The starting design is a 66-residue minibinder that lays two helices against a hypoxanthine phosphoribosyltransferase from an unclassified Acidobacteriota bacterium. All structures and outcomes here are computer predictions, not measurements.

Target sequence: MKLSRDVLRSESQIAERVRQLGKEITDAYAQQEISVLGVLKGAFIFLADLTRQIRLPMELGFVESVASRRSDSLTEIIFATALRFSSSFRIEGTHLLLVEDILDTGVTLAYLCEQIQLYQPRSLRVCSLLDKPHRRKVDFSPDFVGFQVPDRHVVGYGLDYQGKYRNLPFLTYVE

Starting design: MTEKELRSARYLAIILYENRNLLSQEEIDEKIRQAYDFLKEKGGFEDKNLTFEQYFEQVKKFMREN

A model of the two together, with the target as the first chain:
């Protein structure tokens, strides 16, 4: 397995786009308090950088996506753990932003959004760093998108291949 | 089942199917139970008479269709 020599997005391109997204999100919420829910693990770098660009009072929470068979918390990650937070993080009545690293089929995120709606947030929007809209299997669209990407496996900036390359400061492909 | 319940069952079936090599059959069945119990508790069903057996069979049907 080999990294492509064609960089998808450089470190500086990512930083500039994340700053732009932070401004877009700040403007969209019009000085309201925002609750940000990051979908781990792939979004952890994007989430850290994005939240520092959102100029609003903010609460932060995390969920994990579906994990391997060795995960003791699969259901808790999707259902109970994703929707069980510390006593300080609330969904009901909040303006919630869900942050994801990549959106392709949209099924997991659409399902998560449906579960979150049962807690009656005041609003729910979705931000994804990367989007593969041609891969969609459900009627689901993000509210904020960093970059649209081709149908190739992307690594870097938190995104991995077999646990590797999350720490690259840029985005590229595996071949 | 209403369209709301069918959509929920379909999403869950796709998620479980995509992870089927990571889960035993017993774990899959348990996840369906947990999903049903959560949705029933939170008022996520429009069909107030939906039973676990009906929901379970629908999820399994959608899984077989993948």
């Amino acid at each position: 397995m080999k990294l492509s020599r064609d960089v998808l997005r450089s470190e500086s391109q990512i930083a500039e786009r994340v700053r732009q997204l932070g401004k877009e999100i700040t403007d969209a919420y019009a000085q309201q308090e925002i609750s940000v829910l990051g979908v781990l693990k792939g979004a952890f770098i994007f989430l850290a950088d994005l939240t520092r660009q959102i100029r609003l009072p903010m609460e932060l929470g995390f969920v994990e996506s579906v994990a391997s068979r060795r995960s003791d918390s699969l259901t808790e990650i999707i259902f109970a753990t994703a929707l069980r937070f510390s006593s300080s993080f609330r969904i009901e009545g909040t303006h919630l932003l869900l942050v994801e690293d990549i959106l392709d089929t949209g099924v997991t995120l659409a399902y998560l959004c449906e579960q979150i709606q049962l807690y009656q947030p005041r609003s729910l929007r979705v931000c994804s760093l990367l989007d593969k809209p041609h891969r969609r299997k459900v009627d689901f669209s993000p509210d904020f998108v960093g970059f649209q990407v081709p149908d190739r496996h992307v690594v870097g900036y938190g995104l991995d291949y077999q646990g590797k390359y999350r720490n690259l400061p840029f985005l590229t492909y595996v071949e | 089942m209403t369209e709301k319940e069918l959509r929920s069952a379909r999403y869950l079936a796709i998620i479980l199917y995509e992870n089927r090599n990571l889960l035993s059959q017993e774990e899959i069945d348990e996840k369906i139970r947990q999903a049903y119990d959560f949705l029933k508790e939170k008022g996520g069903f429009e069909d107030k008479n939906l039973t676990f057996e009906q929901y379970f069979e629908q999820v399994k049907k959608f899984m077989r269709e993948n």

On the binder's first helix, Tyr11, Ile14 and Ile15 meet the target helix bearing Val107 and Tyr111, while Arg7 and Glu18 form salt bridges with target Glu114 and Lys137. On its second helix, Phe38 and Lys42 share the target patch of Gln115, Leu118 and Tyr119. Each round makes swaps in the incumbent, the best design so far, and is compared with it.

Round 1 pairs p.Tyr11Ala with p.Phe38Glu, and predicted binding is far weaker. Binder Tyr11 spans target Val107, Ala110, Tyr111, Glu114 and Val138, and Phe38 meets target Gln115 and Tyr119. Without these rings no reliable complex emerges, though their separate effects are unknown.

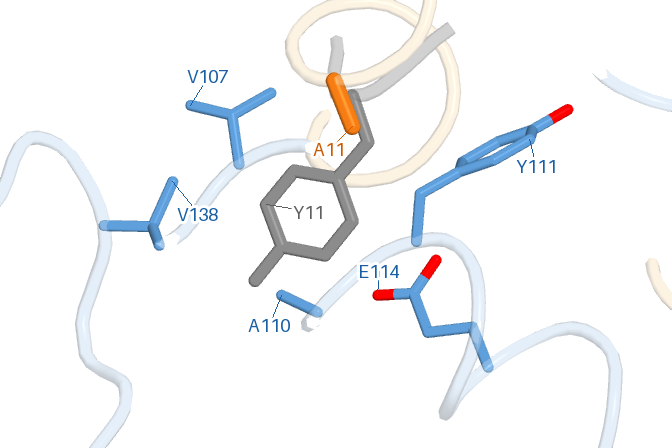
Position 11 in p.Tyr11Ala near target Val107 and Tyr111, with the old side chain gray, the new orange and target residues blue. Dashes in these pictures mark polar contacts in a single prediction; the description keeps to bonds found in a majority of the models.

In round 2, p.Ile15Val is expected to reduce affinity sharply. Binder Ile15 nestles against target Val107, Thr108 and Tyr111, whereas the valine variant cannot be placed with confidence. Losing one methylene may loosen the fit, but the contacts hardly explain so large an effect.

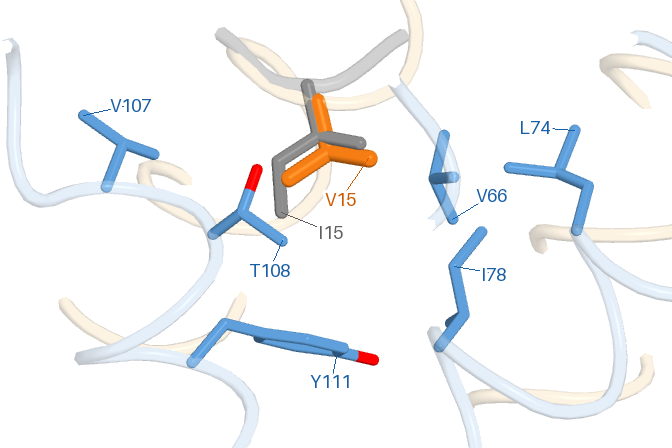
The p.Ile15Val site with target Val107, Thr108 and Tyr111.

Round 3 tries p.Lys42Pro, which is computed to be highly unfavorable. The binder's lysine lies along target Leu118 and Tyr119, and with proline the binding mode is uncertain. Proline lacks both lysine's reach and a backbone amide hydrogen, so it probably disturbs the second helix too.

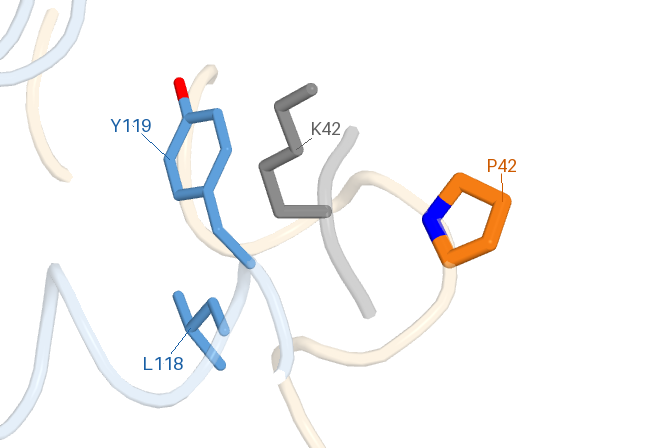
The p.Lys42Pro variant, overlaid on the earlier pose, beside target Leu118 and Tyr119.

With p.Tyr11Asn in round 4, predicted binding is much weaker. No dependable pose remains, and this lone swap isolates binder Tyr11. Asparagine, like alanine, is presumably too small to cover the largely nonpolar surface around target Val107 and Tyr111.

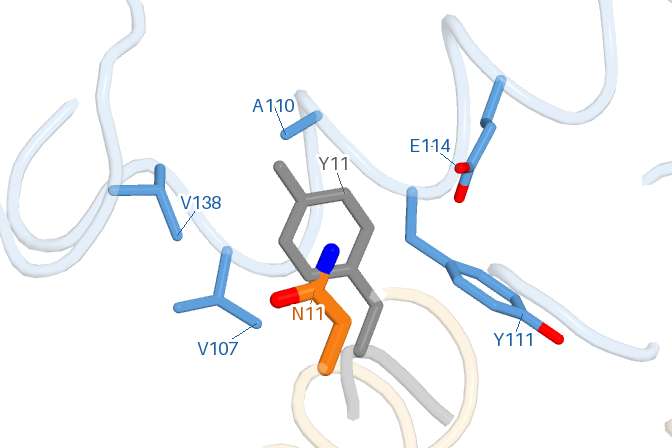
The p.Tyr11Asn site among target Val107, Ala110, Tyr111, Glu114 and Val138.

Round 5 combines p.Arg7Ser, p.Leu12Glu and p.Ile14Glu, which are expected to hurt badly. They remove the partner of target Glu114 and put charges where the binder grazes target Tyr111 and rests on Val107. Any of these could explain why no convincing complex forms.

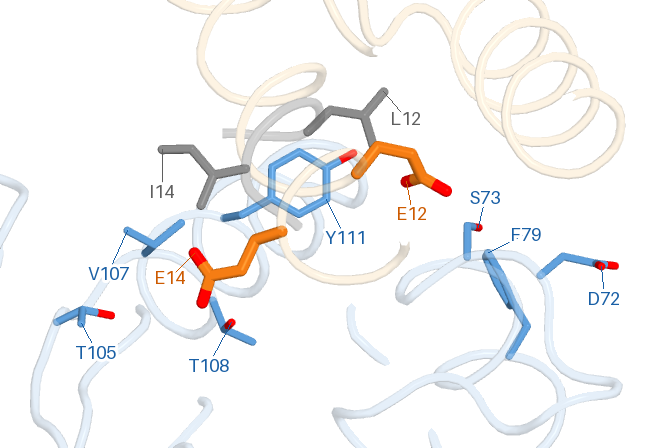
The p.Leu12Glu and p.Ile14Glu sites near target Val107 and Tyr111.

Round 6 brings p.Ser8Arg, p.Ile15Ala and p.Glu18Ile, and predicted binding is weaker. Binder Arg8 reaches target Leu118 and pairs with Glu114, but Ala15 only skims target Ile77 and Val107, and Ile18 cannot bridge to target Lys137. The binder moves, taking its Tyr11 off target Val107. The drop is smaller than with valine at 15, so size there cannot be the whole story.

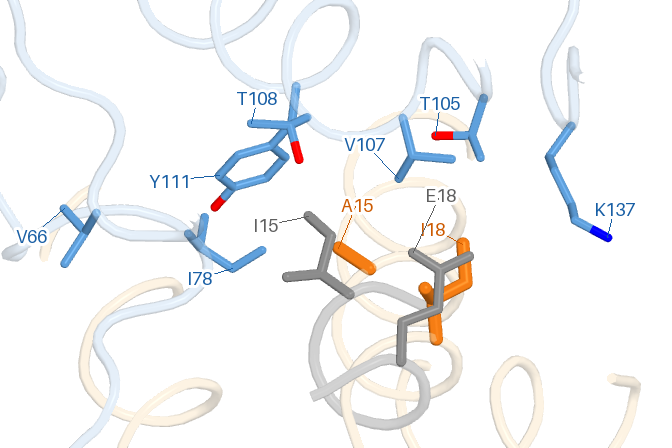
The p.Ile15Ala and p.Glu18Ile sites with target Val107, Tyr111 and Lys137.

In round 7, p.Asn21Asp is expected to enhance affinity, and it enters the incumbent. Neither side chain at this binder loop position keeps hold of the target, so contacts do not explain the gain.

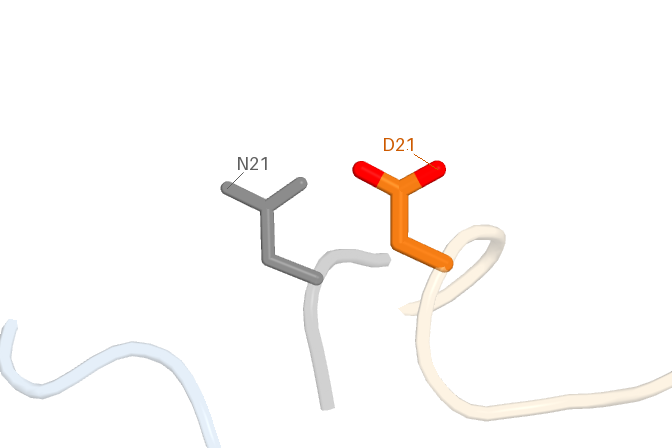
The p.Asn21Asp site, with no target residue near enough to draw.

Round 8, p.Asn66Leu, leaves predicted binding about level and is not kept. The binder's last residue stays clear of the target either way. A changed pose brings binder Ile15 and Lys31 onto target Phe79, without evident benefit.

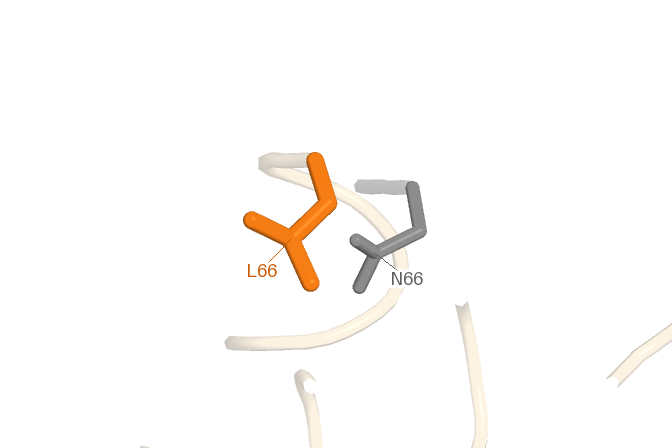
The p.Asn66Leu site, with no target residue within drawing range.

For round 9, p.Leu12His is computed to be strongly unfavorable. Both binder side chains lean on target Tyr111, but the binder settles differently with histidine. A rigid, polar ring may suit this spot less well than leucine.

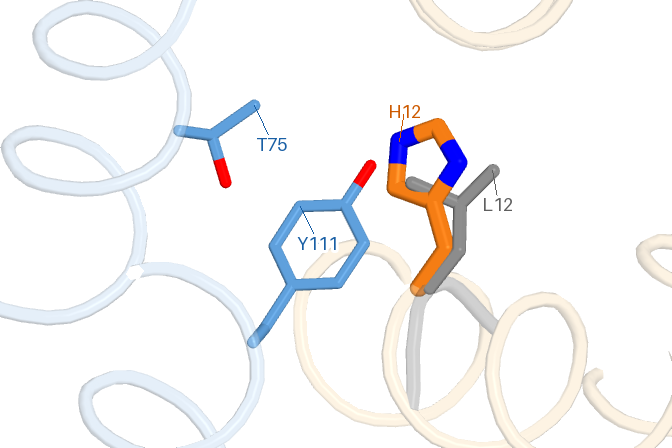
The p.Leu12His site beside target Thr75 and Tyr111.

Round 10 joins p.Lys42Met to p.Asn66Leu, and the pair is expected to hurt. Binder Met42 retains lysine's contacts with target Leu118 and Tyr119, and binder Leu66 remains unengaged, leaving the decline unexplained.

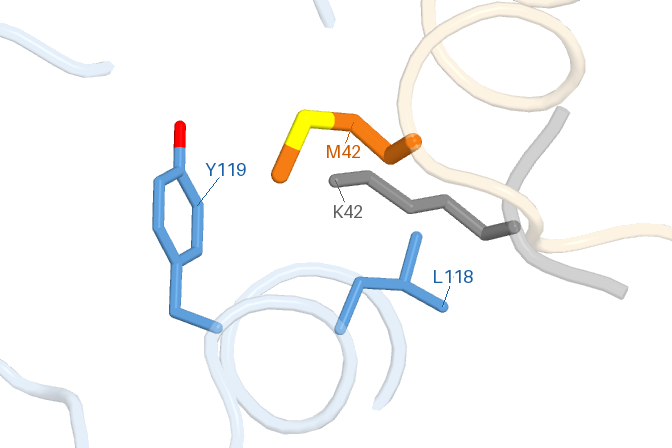
The p.Lys42Met site against target Leu118 and Tyr119.

Round 11 couples p.Leu39Lys with p.Lys42Met, and predicted binding is stronger, so both are carried forward. Binder Met42 again covers target Leu118 and Tyr119, while position 39 still brushes target Leu118 but leaves Gln115. Binder Lys31 gains target Phe79, and Phe38 gains target Thr81. Methionine suits a nonpolar patch, yet after round 10 it cannot take the credit alone.

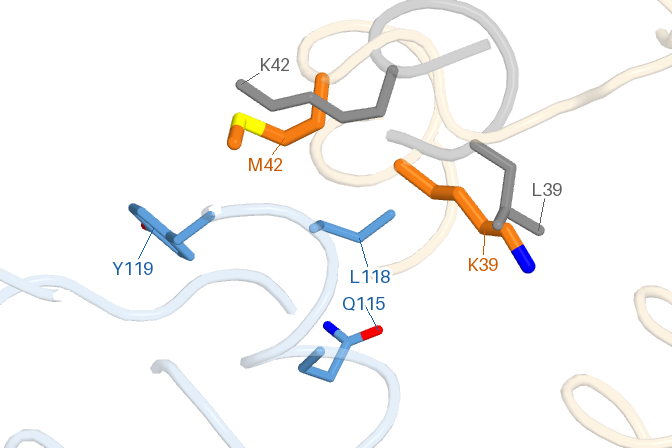
The p.Lys42Met and p.Leu39Lys sites near target Gln115, Leu118 and Tyr119.

In round 12, p.Arg7Lys, p.Gln34Lys and p.Phe38Glu are expected to reduce affinity greatly. Binder Lys7 misses target Glu114, and Glu38 trades the ring's pocket of target Thr81, Gln115, Leu118 and Tyr119 for Phe79. The repositioned binder also loses its Lys31 contact with target Phe79 and its Glu41 bridge to target Arg84. Salt bridges gained from binder Lys34 and Glu18 to target Glu76 and Lys137 apparently cannot compensate.

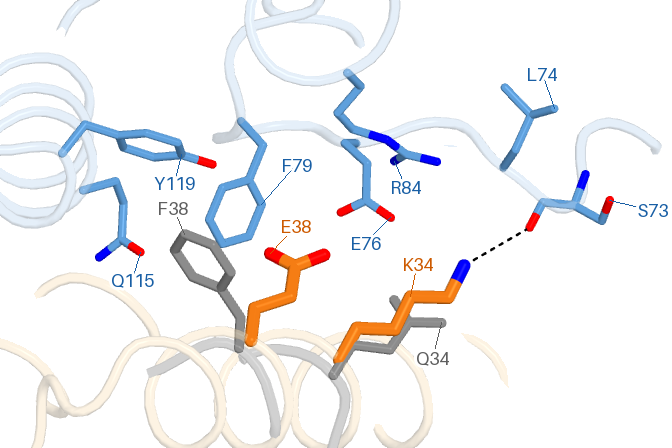
The p.Phe38Glu and p.Gln34Lys sites with target Glu76, Phe79 and Tyr119.

Round 13 makes p.Ile14Val, p.Glu27Tyr and p.Phe38Leu, giving far weaker predicted binding. Binder Val14 keeps target Val107 and Tyr27 finds target Phe79, but Leu38 merely grazes target Arg84, Gln115 and Tyr119. The lost ring is the likeliest cause, though it is not isolated.

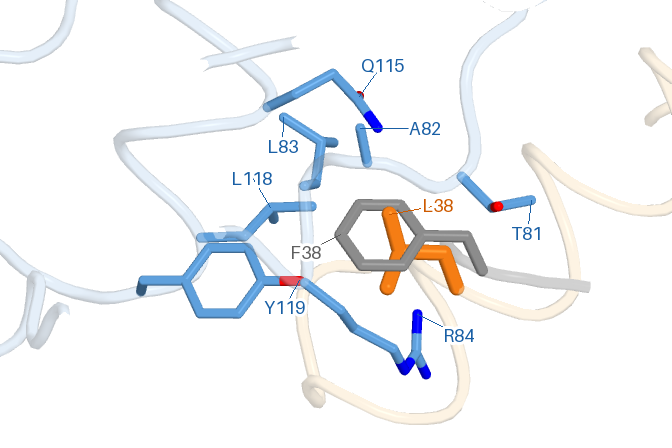
The p.Phe38Leu site among target Thr81, Arg84, Gln115 and Tyr119.

Round 14 introduces p.Glu5Asp, p.Ala9Met and p.Leu22Val, which are expected to help and all join the incumbent. Binder positions 5 and 9 remain off the interface, Val22 gives up leucine's faint contact with target Ala67, Ser68 and Arg69, and binder Lys31 leaves target Phe79. Nothing in these contacts accounts for the improvement.

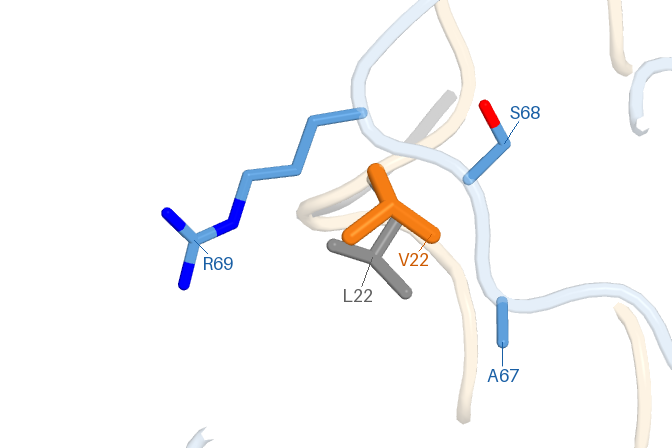
The p.Leu22Val site near target Ala67, Ser68 and Arg69.

Predicted binding is essentially unchanged by p.Glu27Asp in round 15, so the incumbent stands. The binder's shorter acid drops a glancing contact with target Ser71, which seems to matter little.

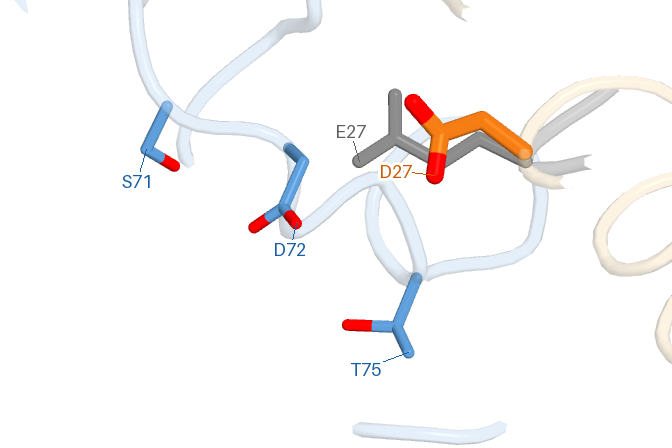
The p.Glu27Asp site near target Ser71, Asp72 and Thr75.

In round 16, p.Arg7Tyr, p.Leu16Ile and p.Leu23Met are computed to be very unfavorable. The three binder positions let go of target Glu114, Ile77 and Val66 respectively, and binder Tyr11 slips off target Val107. Tyrosine cannot replace arginine's charge, but the other losses may contribute.

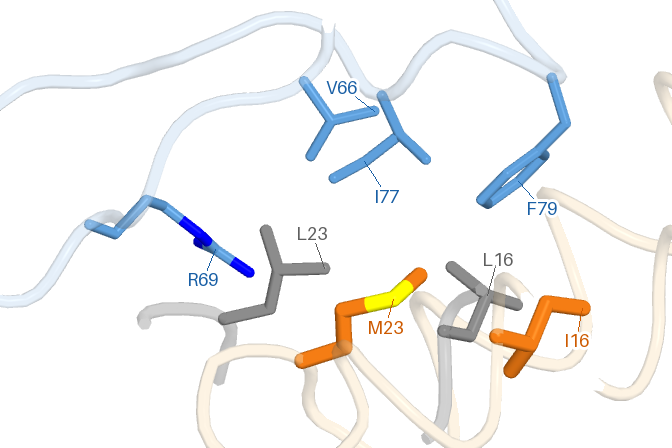
The p.Leu23Met and p.Leu16Ile sites with target Val66 and Ile77.

Round 17 tests p.Leu16Trp with p.Glu18Asp, and predicted binding is weaker. Binder Trp16 exchanges a light touch on target Ile77 for contact with Ser73 and Thr75, while Asp18 loses the bridge to target Lys137, perhaps for lack of reach. As the binder reseats, its Phe38 leaves target Ala80 and Gln115.

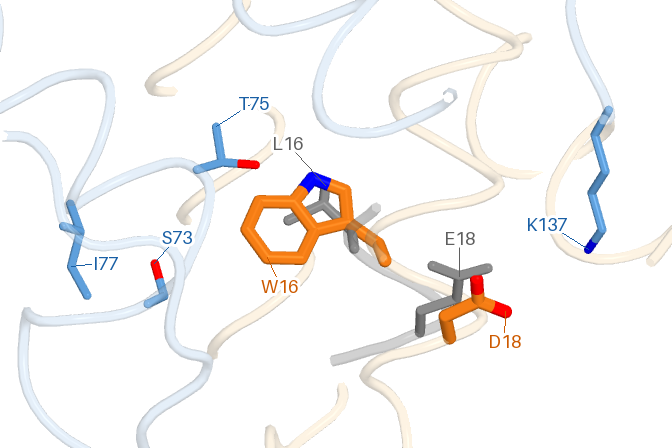
The p.Leu16Trp and p.Glu18Asp sites with target Ser73, Thr75 and Lys137.

The best design comes from round 14 and carries p.Glu5Asp, p.Ala9Met, p.Asn21Asp, p.Leu22Val, p.Leu39Lys and p.Lys42Met. Its interface is modelled confidently, and its predicted binding is far stronger than the starting design's.

Final design: MTEKDLRSMRYLAIILYENRDVLSQEEIDEKIRQAYDFKKEMGGFEDKNLTFEQYFEQVKKFMREN

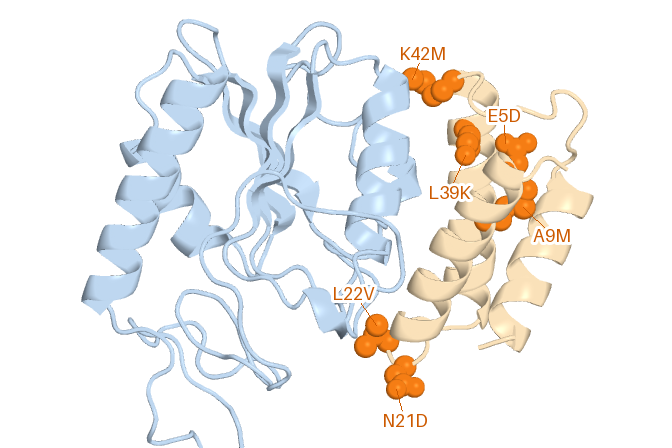
The final complex, with the target pale blue, the binder pale orange and side chains that differ from the start as orange spheres.

Against this target, the predictions favor large nonpolar side chains along the helix running from Val107 to Tyr119. Single swaps support binder Tyr11, Leu12 and Ile15 around target Val107 and Tyr111. Combined swaps point less directly to binder Phe38 by target Gln115, Leu118 and Tyr119, and to long charged side chains, Arg7 and Glu18, opposite target Glu114 and Lys137. Binder position 42 needs a long, flexible side chain over target Leu118 and Tyr119, with methionine favored alongside Lys39. Binder Ile14 and Leu23 add nonpolar contacts with target Val107 and Val66.

The predictions disfavor shrinking or polarizing the nonpolar anchors, placing proline at binder position 42, and trading established contacts for new ones on the target's loops. The gains come from leaving that core intact and varying the binder's edges and outlying positions, often for reasons the contacts do not reveal.